Interviewer: What surface does the binder cover on this target, a HEPN domain-containing protein from Roseateles?

Designer: A mostly helical face, with alanines, leucines and methionines in the middle and arginines and a lysine around the edge. The 63-residue minibinder lays two helices across it. All structures and changes in binding here are predictions, not measurements.

Interviewer: The target sequence is MAITHRDLLRLAVRQAMTPTEPWRRSAISRAYYAAFHRCLLWEKALPHKSRVKTSGGAHKQLIDRLLAPHPACGPLVAKRSKDLGELLAVQRDRRVDADYRLKKQISATDLARQMAQAAAVLKACER

The starting binder is MSEDDREFKNEILPLIPFLAKKTLKEADEEAKKLSPEKAEELLRRVRKEVREFSKALLDFVED

In silico complex, binder last:
């Protein structure tokens, strides 16, 4: 095994402590991928897979599945799945900005929100 | 909590004051470019955001 979602978040933390915008953007990107891969593991452990018809790339498809959990999973799991999907969607938007929108200003607030939300995803997936 | 989990969360702990300080500094610099009314609005919003993300990160490490 080469790396895990924890390794990605550790890297994001170290990059976030570096005082330049390229490292800030990299931290936002790595934090998103930590959350994304943790959600994949969480979803894989579900007793019933989402039946939603999805299109687009792997990121959009995971978010769509999380937002539309299988009703047989029960109300507590369904709420957690939707909460994870919402957190992941917001973080994905920030990653898109950080990776592709080179002229867009990326604030310290954006970074702080991203780091906090990635940590919240990892914590929610452990529950 | 495993030893690895504790080490991981300890790496996040110093991030909290670092991000708070950086966020507030950037907000102060931006506020200087605004009218007094808009500067006050910006700083109030940013202070609220600092409290929120600091709490979320602290909640993560308190495990």
């Amino acid at each position: 095994m080469a790396i895990t979602h924890r390794d990605l978040l550790r890297l994001a933390v170290r990059q976030a402590m570096t005082p330049t915008e390229p490292w800030r953007r990299s931290a936002i990107s790595r934090a998103y991928y930590a959350a994304f891969h943790r959600c994949l593991l969480w979803e894989k452990a579900l007793p019933h897979k989402s039946r939603v018809k999805t299109s687009g790339g792997a990121h959009k498809q995971l978010i769509d599945r999380l937002l539309a959990p299988h009703p047989a999973c029960g109300p507590l799991v369904a709420k957690r799945s939707k909460d994870l999907g919402e957190l992941l969607a917001v973080q994905r938007d920030r990653r898109v900005d950080a990776d592709y929108r080179l002229k867009k200003q990326i604030s310290a607030t954006d970074l702080a929100r991203q780091m906090a939300q990635a940590a919240a995803v990892l914590k929610a997936c452990e529950r | 909590m495993s030893e690895d989990d504790r080490e991981f969360k300890n790496e996040i702990l110093p991030l909290i004051p670092f991000l708070a300080k950086k966020t507030l500094k950037e907000a102060d610099e931006e506020a200087k470019k605004l009218s007094p009314e808009k500067a006050e609005e910006l700083l109030r919003r940013v202070r609220k955001e600092v409290r929120e993300f600091s709490k979320a990160l602290l909640d993560f490490v308190e495990d």

What's the likely effect of F18M with E26H?

Designer: Likely a large loss in binding. In the binder's first helix, Glu26 forms a salt bridge with target Arg24 and a hydrogen bond to the backbone of target Ala108. Histidine keeps neither, resting against target Pro19 instead, and the binder shifts. Met18 still touches target Met17, as Phe18 does. Either replacement could be responsible.

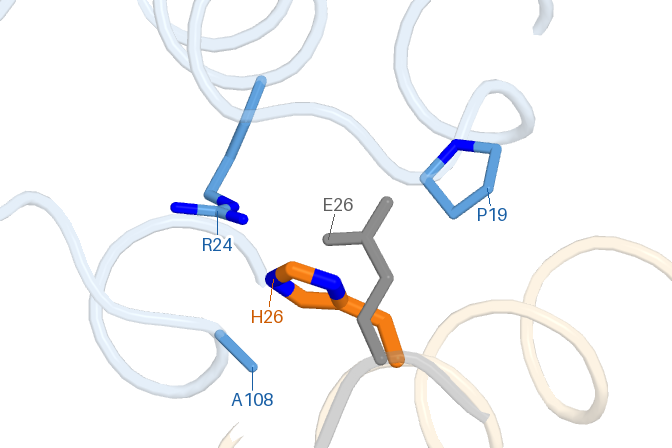
E26H near target Pro19, Arg24 and Ala108, with the old binder overlaid on the new pose, the old side chain gray, the new one orange and target residues blue. Only one of the repeated predictions is pictured each time, with dashes for its possible hydrogen bonds; the text counts only contacts that most of the models share.

Interviewer: Tell me whether the L15F mutant gains or loses affinity.

Designer: It is predicted to lose a great deal. Binder Leu15, in the first helix, sits against target Val13, Met17 and Met115. Phenylalanine keeps those and adds Ala16, but binder Leu19 loses target Met115. The ring probably crowds a site that leucine already fills.

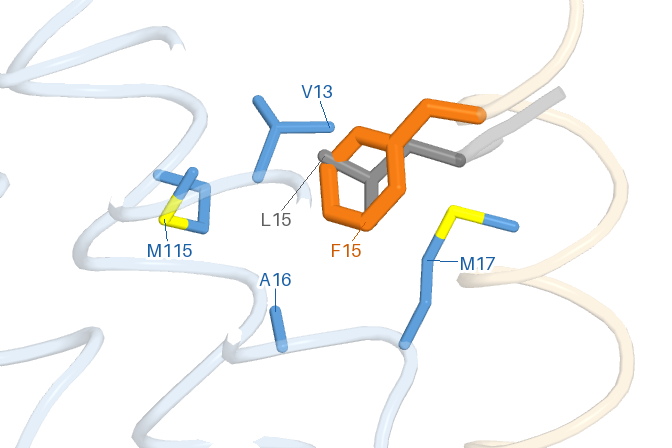
L15F with target Val13, Ala16, Met17 and Met115.

Interviewer: How does F18M with E49Y alter recognition of the target?

Designer: Predicted recognition worsens sharply. In the binder's second helix, Glu49 touches target Thr109, while tyrosine also reaches Ala112 and Arg113. Met18 stays on target Met17, but the binder shifts and its Leu15 loses both target methionines. The wider reach may cost central contacts, though the two replacements can't be separated.

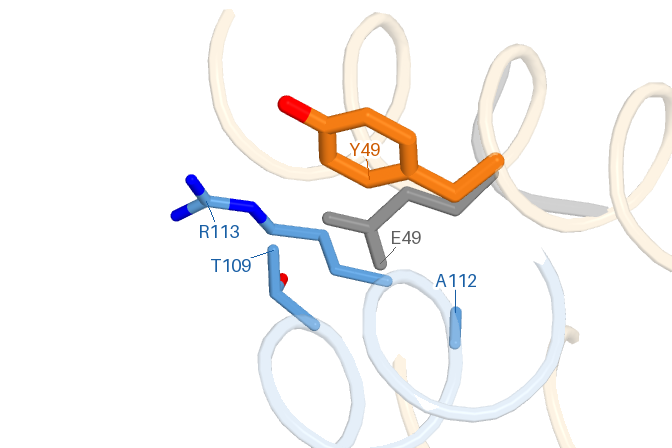
E49Y with target Thr109, Ala112 and Arg113, the old binder overlaid on the new pose.

Interviewer: How should E49M rank against the current lead?

Designer: About level in predicted binding. Methionine touches target Thr109 just as glutamate does, so this position seems not to need a charge. The salt bridge from binder Glu52 to target Arg113 also disappears, at no evident cost.

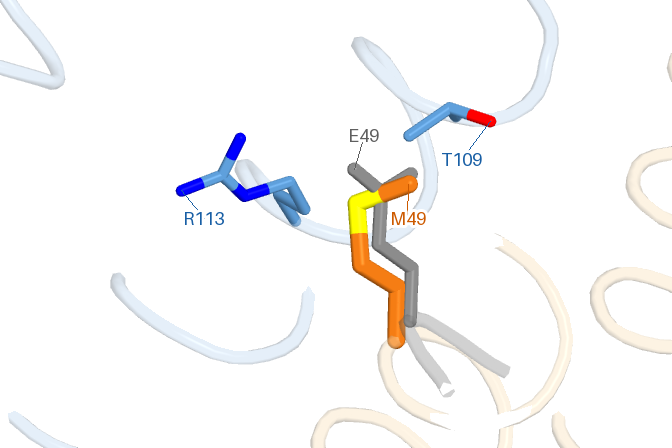
E49M with target Thr109 and Arg113.

Interviewer: Does L15W with E52Q give better affinity?

Designer: No, far poorer predicted affinity. The mutant has no reliable placement on the target, so I can't describe new contacts. Glutamine removes the charge that pairs with target Arg113, but that bridge already looks dispensable. Given L15F, I suspect the bulky tryptophan more, without being able to isolate it.

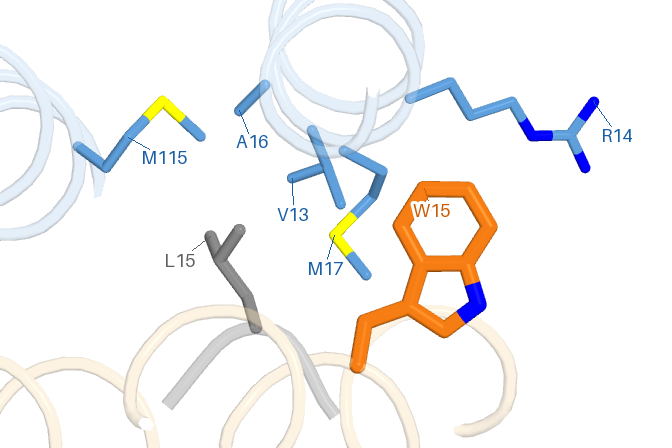
L15W with target Val13, Arg14, Ala16, Met17 and Met115.

Interviewer: Classify the effect of V61I on binding.

Designer: Essentially unchanged, by prediction. Neither side chain at this position, late in the binder's second helix, makes lasting contact with the target, so an extra carbon has little to act on. The starting design remains the current lead.

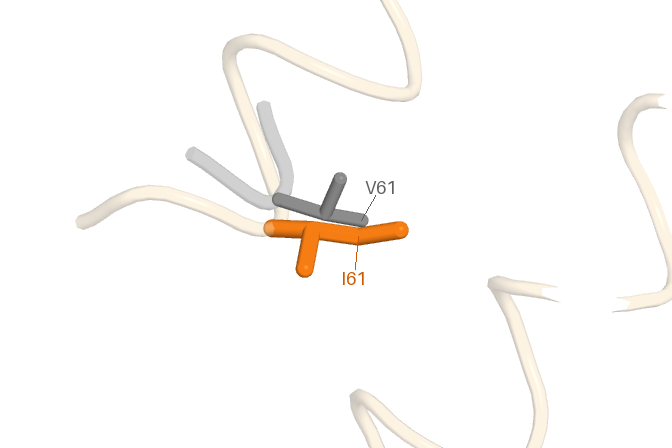
V61I, with no target residue near enough to draw.

Interviewer: What's the likely effect of K22Q?

Designer: Likely a gain in binding. Lys22, in the binder's first helix, lies against target Ala108, whereas glutamine only grazes Pro19, Arg24 and Ala108. The contacts don't explain the gain, but removing a positive charge near target Arg24 may ease repulsion. This mutant becomes the current lead.

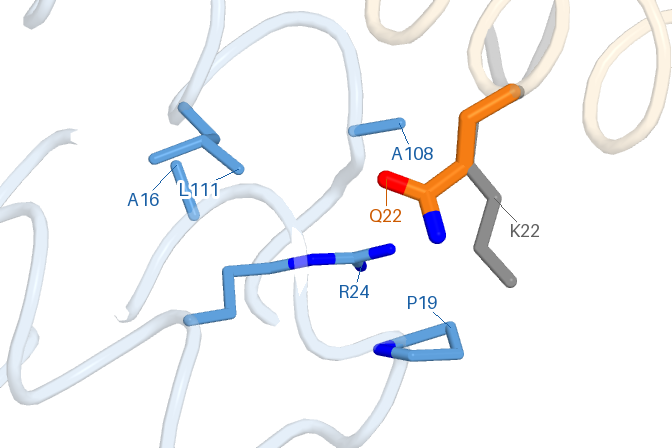
K22Q with target Pro19, Arg24 and Ala108.

Interviewer: Does the E26R mutant gain or lose affinity?

Designer: It loses heavily in the prediction. Arginine gives up the salt bridge to target Arg24 and the hydrogen bond to Ala108, and merely brushes target Gln105. Binder Asp4 also loses its bridge to target Arg10. With nothing else replaced, this suggests that the site wants an acid able to accept a hydrogen bond.

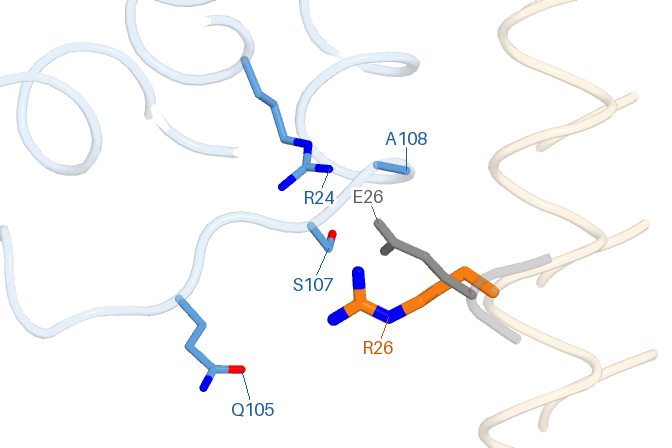
E26R with target Arg24, Gln105 and Ala108.

Interviewer: How does F18M with T23Q alter recognition?

Designer: It becomes much worse in the model. Thr23, in the binder's first helix, rests on target Thr109; the longer glutamine leaves it and only skims Ala108 and Leu111. Met18 keeps target Met17, while binder Leu19 loses target Met115. Every mutant with F18M has fared badly, but each carries another replacement too.

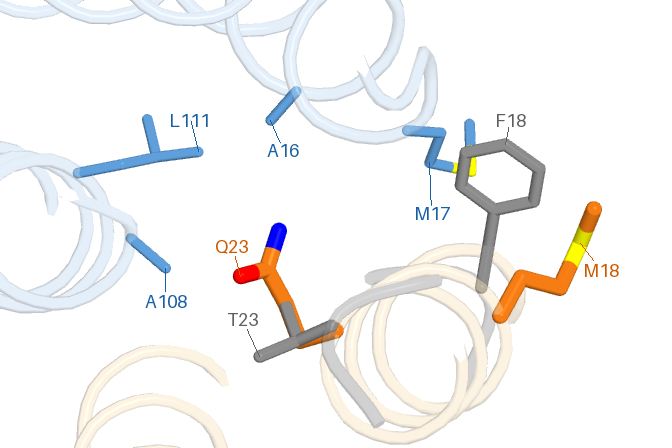
T23Q and F18M with target Ala16, Met17, Ala108 and Leu111, the old binder overlaid on the new pose.

Interviewer: Where should L57F with F60H rank?

Designer: Far below the current lead in predicted binding, with no trustworthy bound arrangement. In the binder's second helix, Leu57 covers target Ala116, and Phe60 covers target Ala119, Leu122 and Lys123. Added bulk at the first position or added polarity at the second could each spoil that largely nonpolar fit.

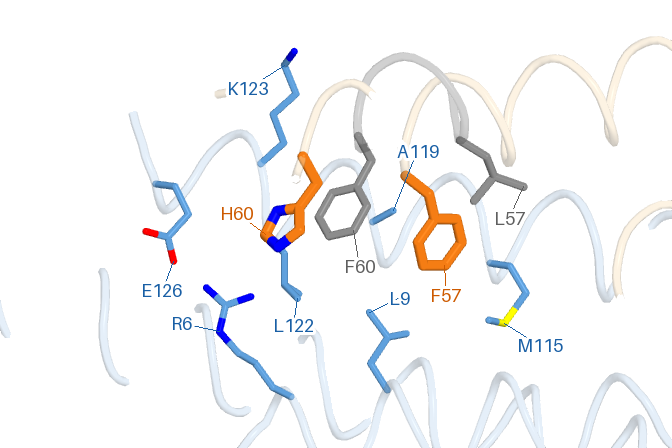
L57F and F60H with target Leu9, Met115, Ala119, Leu122 and Lys123.

Interviewer: Does F18K with E49D give better affinity?

Designer: No, predicted affinity is much poorer. Lys18 still touches target Met17, but puts a charge where a nonpolar ring was. Binder Glu49 only grazes target Thr109 and Arg113 in the current lead, whereas aspartate meets Ala112 and forms a salt bridge with Arg113. Meanwhile the binder shifts, and its Leu15 loses target Met115.

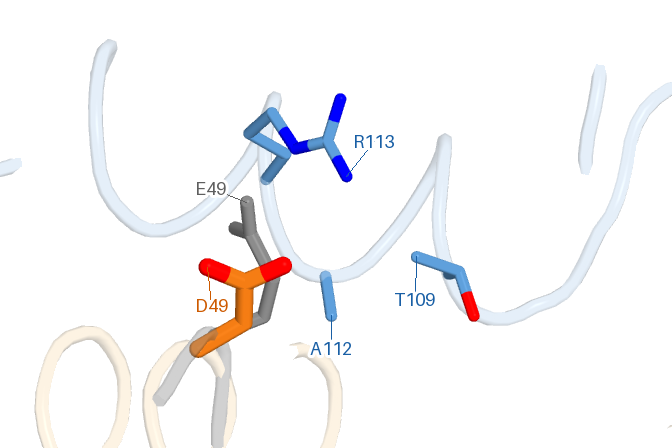
E49D with target Thr109, Ala112 and Arg113, the old binder overlaid on the new pose.

Interviewer: Classify the effect of E49D alone.

Designer: Predicted binding is about unchanged. Aspartate again trades light contacts for a salt bridge with target Arg113, perhaps too exposed to water to add much. This points to F18K as the likely cause of the previous loss, and suggests that binder Phe18 does more than simply touch the target.

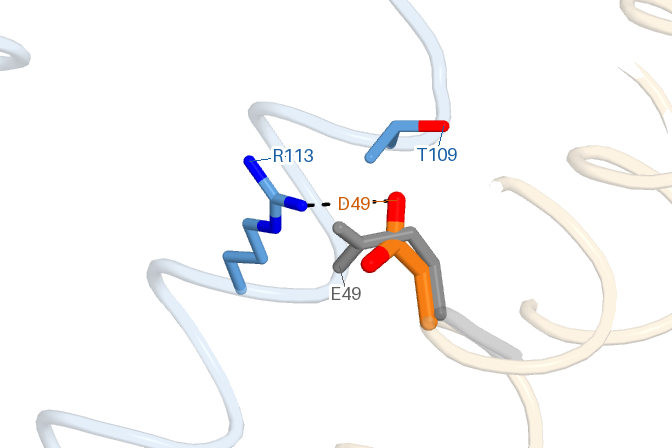
E49D with target Thr109 and Arg113.

Interviewer: What's the likely effect of F60M?

Designer: Likely a loss in binding. Methionine keeps target Ala119 and Leu122 but lets go of Lys123, and binder Phe8 loses target Leu122. A new backbone hydrogen bond from binder Glu62 to target Lys123 apparently doesn't compensate. A broad, rigid ring may cover this patch better than a flexible chain.

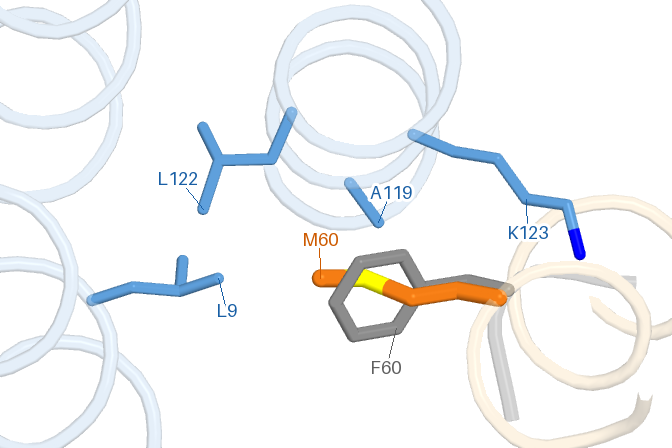
F60M with target Leu9, Ala119, Leu122 and Lys123.

Interviewer: Tell me whether K32A with A56V gains or loses affinity.

Designer: It gains predicted affinity. Ala56, in the binder's second helix, hardly reaches target Ala116, while valine settles against it, plausibly filling a small gap. Binder position 32 has no lasting target contact before or after. Valine is the more obvious explanation, but neither replacement is isolated. Both go into the current lead.

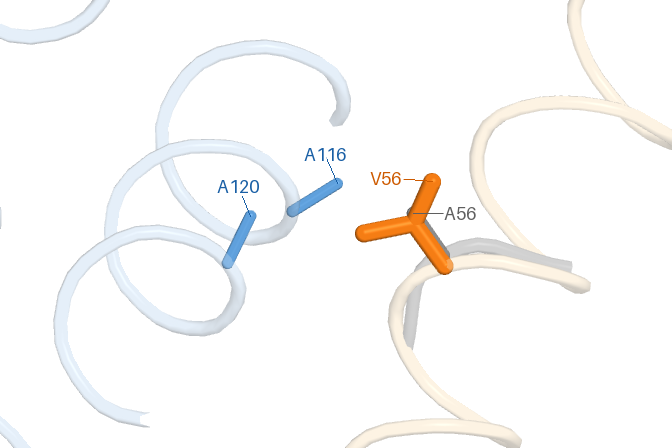
A56V with target Ala116 and Ala120.

Interviewer: How does P14A alter recognition?

Designer: Predicted recognition improves. Binder Pro14 just brushes target Met17, and alanine makes firmer contact. It also restores a backbone NH, which may let the first helix sit more regularly. Binder Glu7 gains a salt bridge with target Arg10, and binder Val56 reaches target Ala120. Binder Phe60 trades target Leu122 and Lys123 for Leu9, so its exact partners seem adjustable. This is now the current lead.

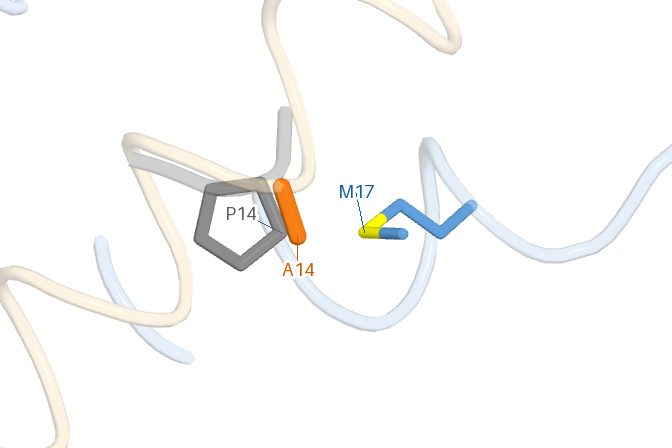
P14A with target Met17.

Interviewer: How should L19K with V56L rank?

Designer: Far below the current lead in predicted binding. Leu19, in the binder's first helix, nestles among target Leu111, Ala112 and Met115; lysine keeps only Leu111 and brings a charge into a nonpolar site. Leu56, though larger than valine, keeps target Ala116 but loses Ala120. Both could contribute.

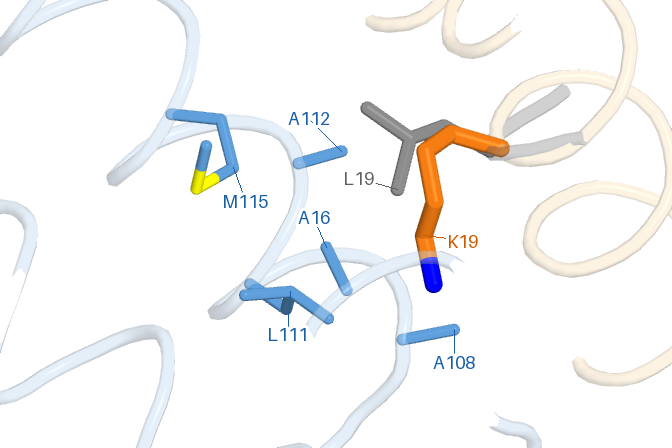
L19K with target Ala16, Ala108, Leu111, Ala112 and Met115.

Interviewer: Does D4E give better affinity?

Designer: No, about equal predicted affinity. Asp4, at the start of the binder's first helix, forms salt bridges with target Arg6 and Arg10. The longer glutamate keeps Arg10, loses Arg6 and approaches the like charge of target Asp7. Neighbouring binder acids may cushion that change. The replacement isn't kept.

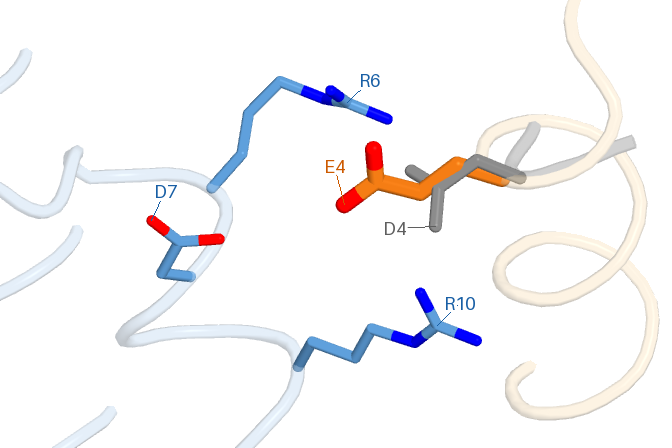
D4E with target Arg6, Asp7 and Arg10.

Interviewer: Which design is best overall?

Designer: The one carrying P14A, K22Q, K32A and A56V. It is predicted to bind far better than the start, with a confidently modelled interface.

Its sequence is MSEDDREFKNEILALIPFLAKQTLKEADEEAAKLSPEKAEELLRRVRKEVREFSKVLLDFVED

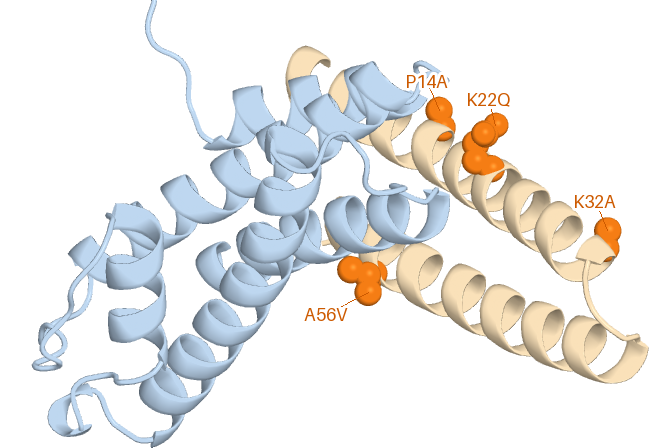
The whole final complex, with the target pale blue, the binder pale orange and side chains that differ from the start as orange spheres.

Interviewer: What does this target want from a binder?

Designer: The predictions favor a closely fitted nonpolar centre. On the binder's first helix, that means Leu15 and Leu19 around target Met115, with Ala14 and Phe18 against target Met17 and Phe8 over target Leu9. On the second, binder Phe53, Val56, Leu57 and Phe60 cover the target's row of alanines.

Around that centre they favor acids facing arginines, most clearly binder Glu26 at target Arg24. Binder Asp4, Asp5, Glu7 and Glu11 pair with target Arg6, Arg10 and Arg14 in the model. Neutral glutamine suits binder position 22, while positions 4, 49 and 61 tolerate some variation.

They argue against a large ring at binder position 15, proline at 14, a positive charge at 22 or 26, and giving up the ring at 60. Lysine at 18 or 19 also looks unwise, though that evidence comes from paired replacements. Extra contacts alone don't ensure better predicted binding, especially when they unsettle the nonpolar centre.